User: How does this nanobody sit on its target, the integrase DNA-binding domain-containing protein from Roseomonas mucosa?

Target: MKVRALLAKGEAKRTSDGGNLYLVVTGPETGNWALRYMREGKAREMGLGAAVLDGRGAGLTLAEARDEAARLVRILRDGGDPLAVWIGME

Starting nanobody: QVQLQESGGGLVQAGDSLRLSCTTSGSIRNIIATGWFRQAPGEEREFGASIFWLGETEYADSVKGRFTISRDNAKNTVYLQMNSLKAEDTAVYYCAALANRAGLRSPYEIYWGQGTQVTVSS

Folding the sequences together gives this model.
Amino acid sequence: MKVRALLAKGEAKRTSDGGNLYLVVTGPETGNWALRYMREGKAREMGLGAAVLDGRGAGLTLAEARDEAARLVRILRDGGDPLAVWIGME
Amino acid sequence: QVQLQESGGGLVQAGDSLRLSCTTSGSIRNIIATGWFRQAPGEEREFGASIFWLGETEYADSVKGRFTISRDNAKNTVYLQMNSLKAEDTAVYYCAALANRAGLRSPYEIYWGQGTQVTVSS
Repeated sequence: MKVRALLAKGEAKRTSDGGNLYLVVTGPETGNWALRYMREGKAREMGLGAAVLDGRGAGLTLAEARDEAARLVRILRDGGDPLAVWIGME
Repeated sequence: QVQLQESGGGLVQAGDSLRLSCTTSGSIRNIIATGWFRQAPGEEREFGASIFWLGETEYADSVKGRFTISRDNAKNTVYLQMNSLKAEDTAVYYCAALANRAGLRSPYEIYWGQGTQVTVSS
């Protein structure tokens, strides 16, 4: 995935990283990571945060988004809920 | 980096409606969910409702059908419409924001508002 080029182009679209991770571009230099998955027979899409090109900004780089997507996919495969940290409030 | 300010709490009668507001400011681009939690005296804080960046909502069973969470992105404000209020809804209501921070070990951070009191009398 060429994140810099996609953000610079600014074309509104979803671009797959080859799995459950998508970059959702909404305008010039404006993009967010999303996870697309199936739960209870329904397609779901969960926002993961703003896309950034380096670790200095608020949001996730491609590497960080990939790591988070892998973590969430593992939770789903184990029958868990990726949002348990939020809803469970431990 | 994220500040949350609740408003709209107060004293109402059972059966009344009340709308809470939560305005967010600061580093809001990395917020992935905003929601409402509540804590009654002597009880643990419990989840009420949330709305996610892409618009999906979740509700606790105890409020489902009576409470509605909504969002105004232009105002950076999330609302909780509370209808058919009951005495057991009496609590301090906290706005919270879930932010996805850079980092491999602890990518999430939860920011809390100061809370707003909701009291429902019979």

Reply: It has no reliable placement, so its contacts are unknown. Every structure and outcome here is a model's prediction, untested at the bench. Residues are numbered sequentially along each chain, without an antibody scheme.

User: What does the replacement F52->Y do in the nanobody's CDR2?

Reply: F52 has no known partner, and the variant scores about level with the start. The added hydroxyl leaves the pose unresolved.

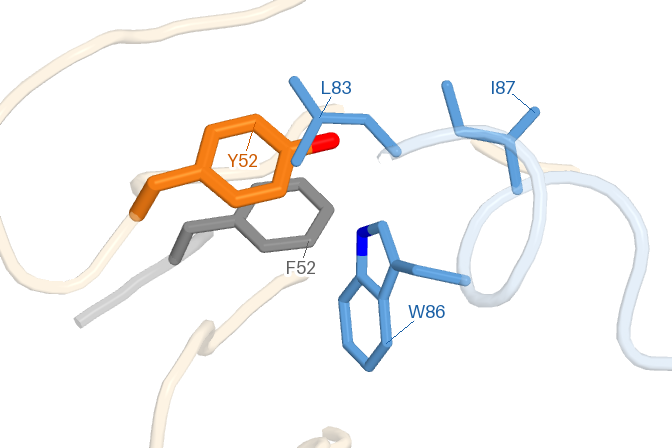
F52->Y near target L83, W86 and I87, with the old side chain gray, the new one orange and target residues blue. These views use one predicted model apiece and draw its polar contacts as dashes; some don't hold up in repeat predictions, and the text doesn't count them.

User: And R29->L + E56->M, in CDR1 and CDR2?

Reply: Neither charged residue has defined contacts, and replacing them is expected to change little. L29 grazes target A58 and M56 rests against target R44 and M46, with no evident benefit.

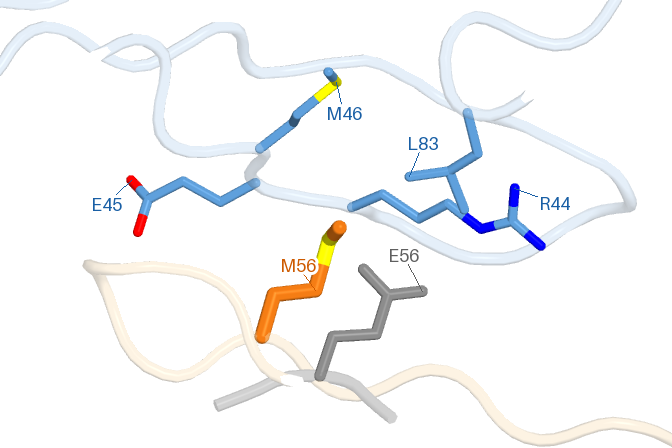
E56->M beside target R44, E45, M46 and L83.

User: What about F52->D?

Reply: It underperforms the start in silico. The pose stays uncertain, so contacts cannot explain this, though exchanging a ring for a charge may remove useful nonpolar surface.

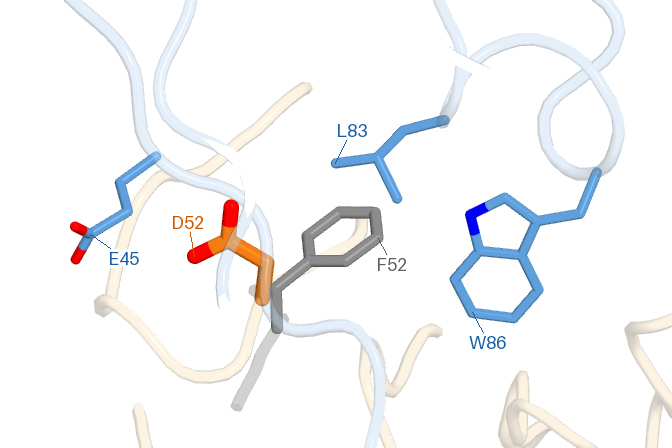
F52->D with target E45, L83 and W86.

User: And F52->L?

Reply: This scores about the same as the start. L52 lies against target L83, a plausible hydrophobic match that brings no advantage.

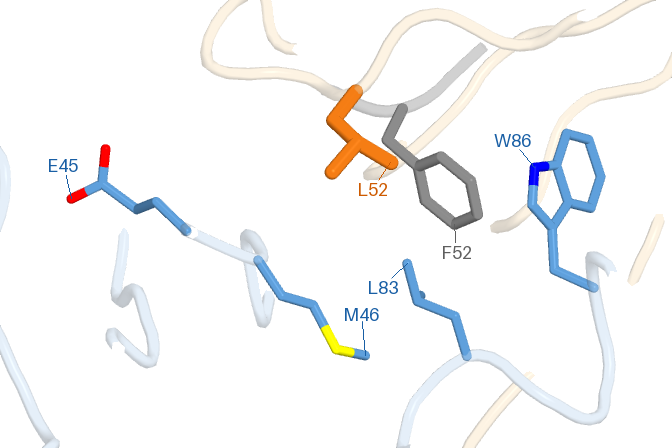
F52->L among target E45, M46, L83 and W86.

User: How does L98->F fare in CDR3?

Reply: L98 has no assigned contact, and the variant is about as likely to bind, by the model. F98 meets V85 and W86 on a target helix, but the extra bulk seems to add nothing.

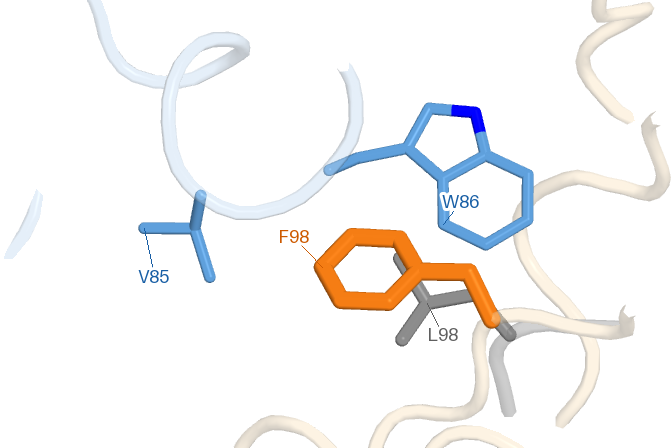
L98->F beside target V85 and W86.

User: What does E56->S do?

Reply: E56's partners are unknown, and removing its charge is expected to be neutral. The nanobody still finds no definite position.

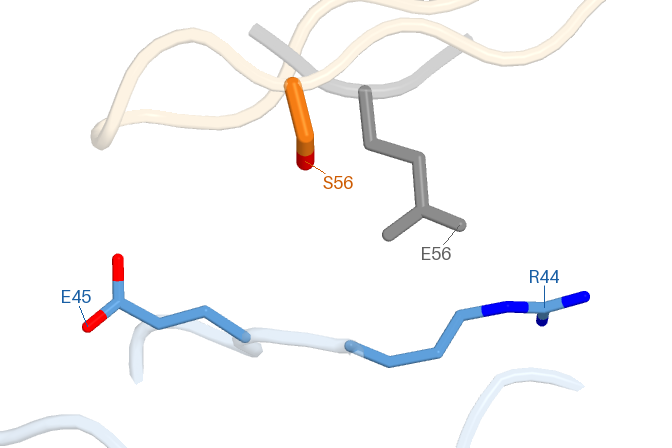
E56->S near target R44 and E45.

User: And L54->F in CDR2?

Reply: L54 is likewise unplaced, and the variant ties with the start. F54 covers target strand residues V24, A34, E45, M46 and G47, so broad contact alone appears insufficient.

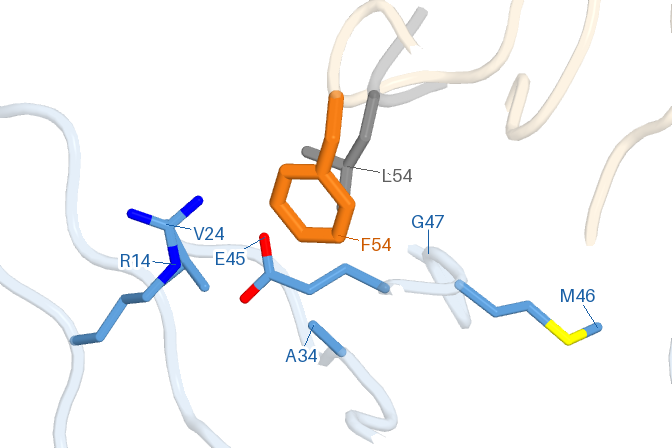
L54->F with target V24, A34, E45, M46 and G47.

User: What about S50->M, also in CDR2?

Reply: S50 has no established partner, and the replacement is expected to hurt. Methionine may be too long here, but there is no dependable pose to check.

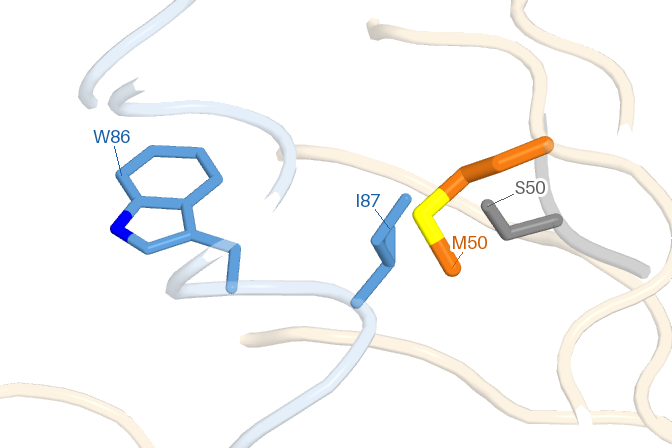
S50->M near target W86 and I87.

User: What happens with W53->S + R105->G, in CDR2 and CDR3?

Reply: Both old residues lack defined contacts. The pair outperforms the start in silico and becomes the current lead. A pose emerges, with S53 brushing target G47 and G105 brushing target R71. Removing R105 might relieve repulsion from target R71, but this round cannot separate the two replacements.

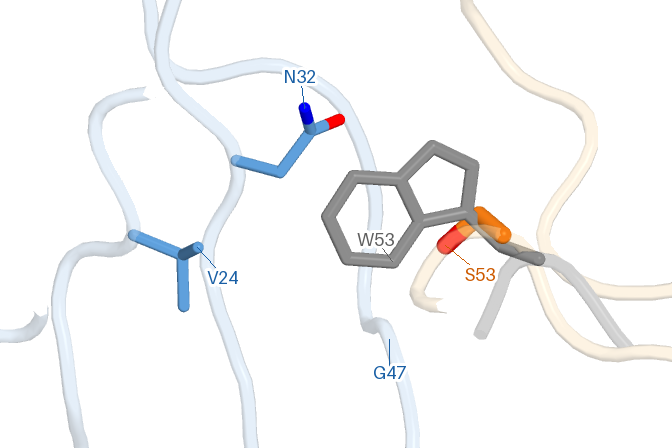
W53->S with target V24, N32 and G47.

User: On that background, what does S106->N do?

Reply: S106 in CDR3 just reaches target R71. The variant scores level with the current lead and is not kept. N106 holds no steady contact, suggesting little is at stake in this pose.

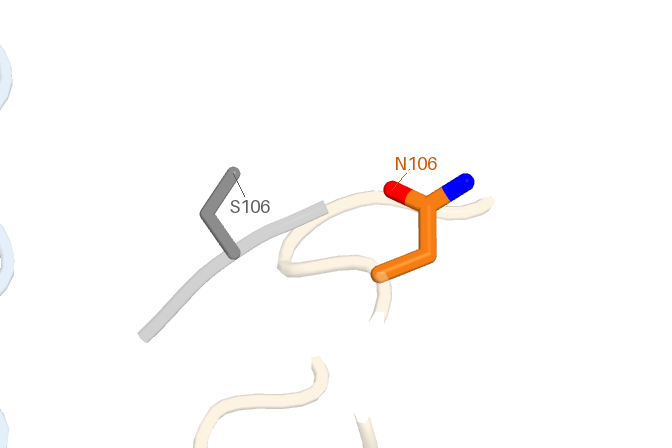
S106->N, with the old binder overlaid on the new pose.

User: And N30->D + L98->M?

Reply: N30 in CDR1 hydrogen-bonds to the backbone of target G59, while L98 leans on target W86. The variant is less likely to bind, by the model, and its placement becomes uncertain. Aspartate lacks asparagine's hydrogen-bond donor and methionine is more flexible than leucine; either could be responsible.

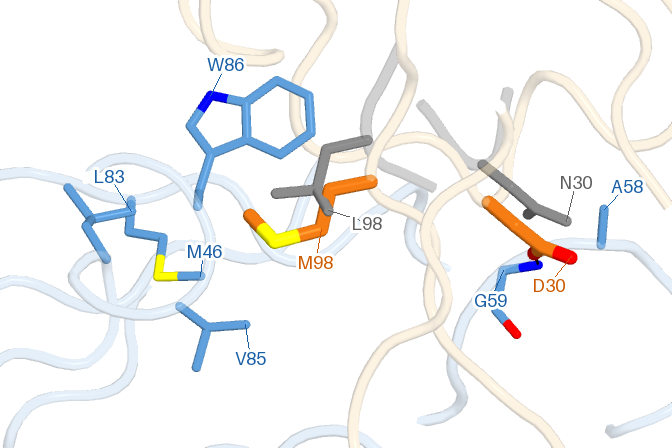
N30->D + L98->M with target A58, G59, V85 and W86.

User: What about L54->Y?

Reply: L54 sits against target V24, A34, E45 and G47. Tyrosine scores below the current lead, with no reliable pose. Since phenylalanine is tolerated in the starting design, the hydroxyl may be the difficulty, although the backgrounds differ.

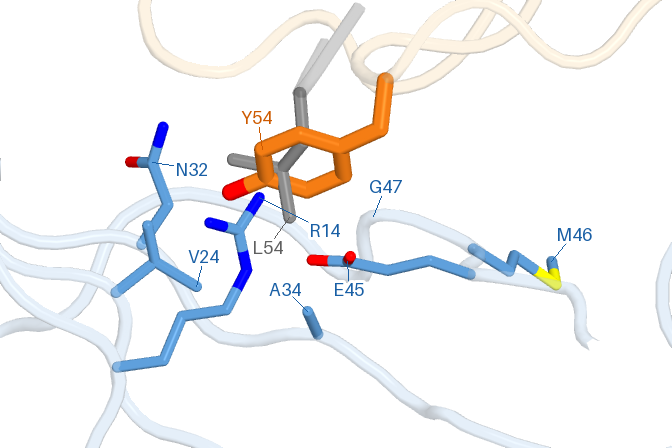
L54->Y near target V24, A34, E45 and G47.

User: How does G35->K + G105->A fare?

Reply: G35 in CDR1 skims target W86, and G105 skims target R71. Together the replacements are expected to hurt, and the pose is no longer clear. Lysine may crowd the tryptophan, or alanine may restrict the loop.

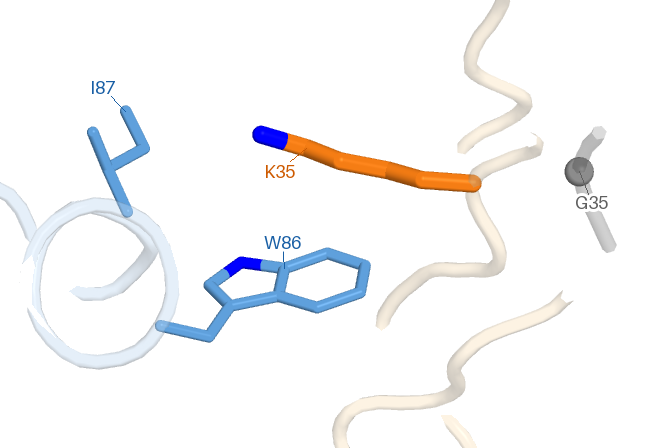
G35->K beside target W86 and I87.

User: And E56->D?

Reply: E56 lightly touches target R44, E45 and M46. Shortening it makes no real difference in silico, so the current lead stays. D56 only grazes target E45, consistent with a peripheral position.

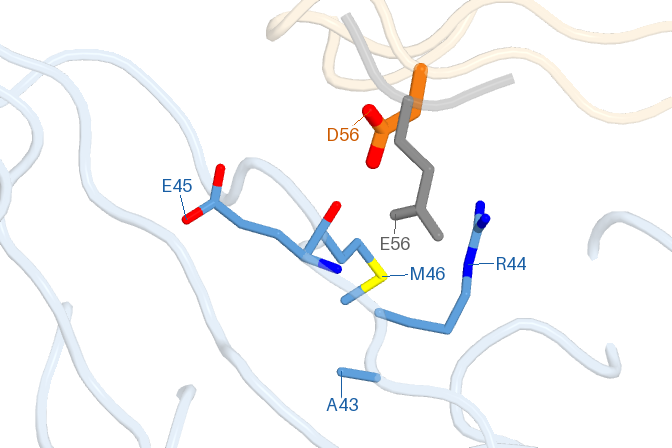
E56->D with target A43, R44, E45 and M46.

User: What does F52->I do?

Reply: In the current lead, F52 nestles against target M46, L83 and W86. Isoleucine underperforms in silico and leaves the placement unsettled. Leucine's neutral result in the starting design suggests that branching near the backbone may matter more than losing the ring.

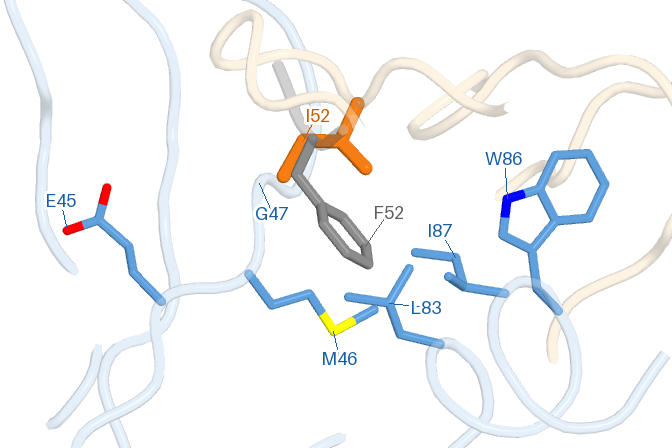
F52->I among target M46, L83 and W86.

User: What about N30->W?

Reply: This gives up N30's hydrogen bond to target G59. The variant scores far above the current lead and takes its place. W30 hydrogen-bonds to the backbone of target G47 and lies along G47, L48 and G49. Glycines leave that strand exposed, which probably suits a flat ring carrying a donor.

The pose also shifts. Binder I32 moves from target L48 to M46, binder F47 from target I87 to E90, and binder S50's hydrogen bond from target W86 to E90. These changes may contribute.

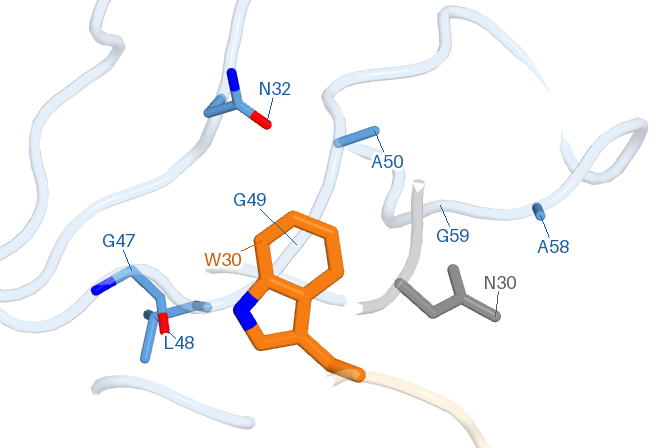
N30->W with target G47, L48, G49 and G59.

User: With W30 in place, what does S106->G do?

Reply: S106 now makes a backbone hydrogen bond with target R71. Glycine is expected to hurt. G106 scarcely reaches R71, and binder Y108 loses target L72, although binder L104 gains target L60. Added flexibility may loosen CDR3.

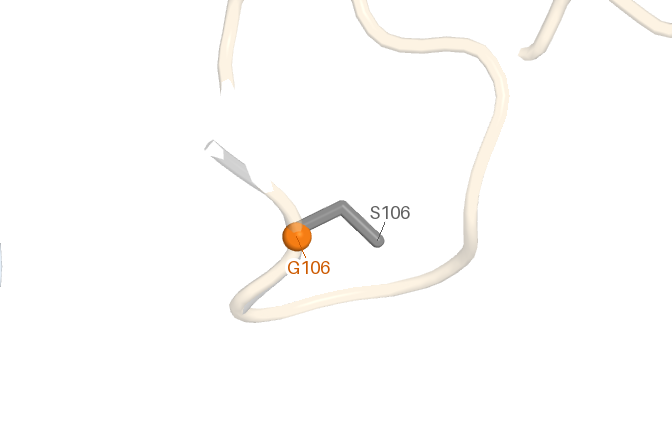
A close-up of S106->G in the binder.

User: And E58->D + A96->R?

Reply: E58 in CDR2 lies near the similarly charged target E90, and A96 in CDR3 tucks against target W86. The variant is far less likely to bind, by the model, and has no trustworthy pose. A long, charged arginine may not fit beside W86, but D58's share is unknown.

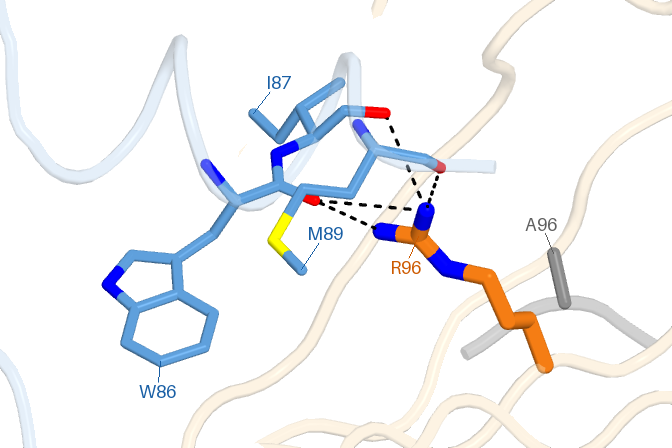
A96->R near target W86, I87 and M89.

User: What about S53->W, restoring the starting residue?

Reply: S53 makes only glancing contact with target G47. Tryptophan outperforms it in silico and joins the current lead. W53 spreads over target N32, A34, E45, M46 and G47, while binder L54 releases E45 and G47. Binder F52 gains contact with target E90, and binder E58 no longer sits near that like charge. The larger ring probably covers the strands better. This hints that R105->G drives the earlier paired gain, though the pose has since changed.

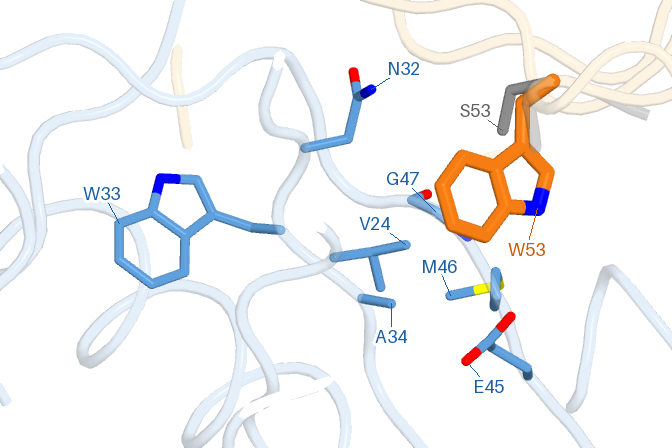
S53->W with target N32, A34, E45, M46 and G47.

User: Which design ranks highest overall?

Reply: The current lead, which differs from the start by N30->W + R105->G, scores far above it and has a confidently predicted interface.

Its sequence: QVQLQESGGGLVQAGDSLRLSCTTSGSIRWIIATGWFRQAPGEEREFGASIFWLGETEYADSVKGRFTISRDNAKNTVYLQMNSLKAEDTAVYYCAALANRAGLGSPYEIYWGQGTQVTVSS

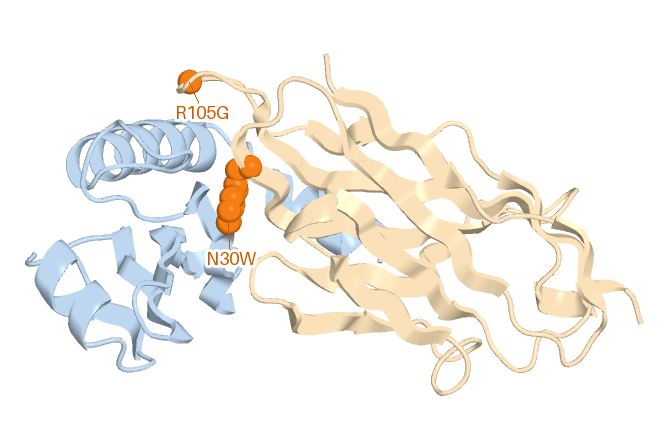
The whole final complex, with the target pale blue, the binder pale orange and side chains that differ from the start as orange spheres.

User: What does this target want from a binder?

Reply: The predictions favor large aromatic rings on the target's strands: binder W30 along G47 to G49, with a hydrogen bond to the backbone, and binder W53 over the neighboring strand surface. Binder L54 adds a nonpolar contact with target V24.

On the helical side, they favor a hydrophobic enclosure for target W86 and M89. The binder supplies small A33 and A96 alongside larger F37, F52, L98, I110 and W112. Hydrogen bonds link binder S50, S106 and Y108 to target E90, R71 and E68, respectively. Several of these positions are never varied, so their roles rest on modelled contacts alone.

Binder position 56 appears tolerant, and the best design keeps glycine at 105. The predictions disfavor aspartate or isoleucine at 52, methionine at 50, tyrosine at 54 and glycine at 106. Long, positively charged side chains near target W86 also look unfavorable, though that evidence comes only from paired replacements.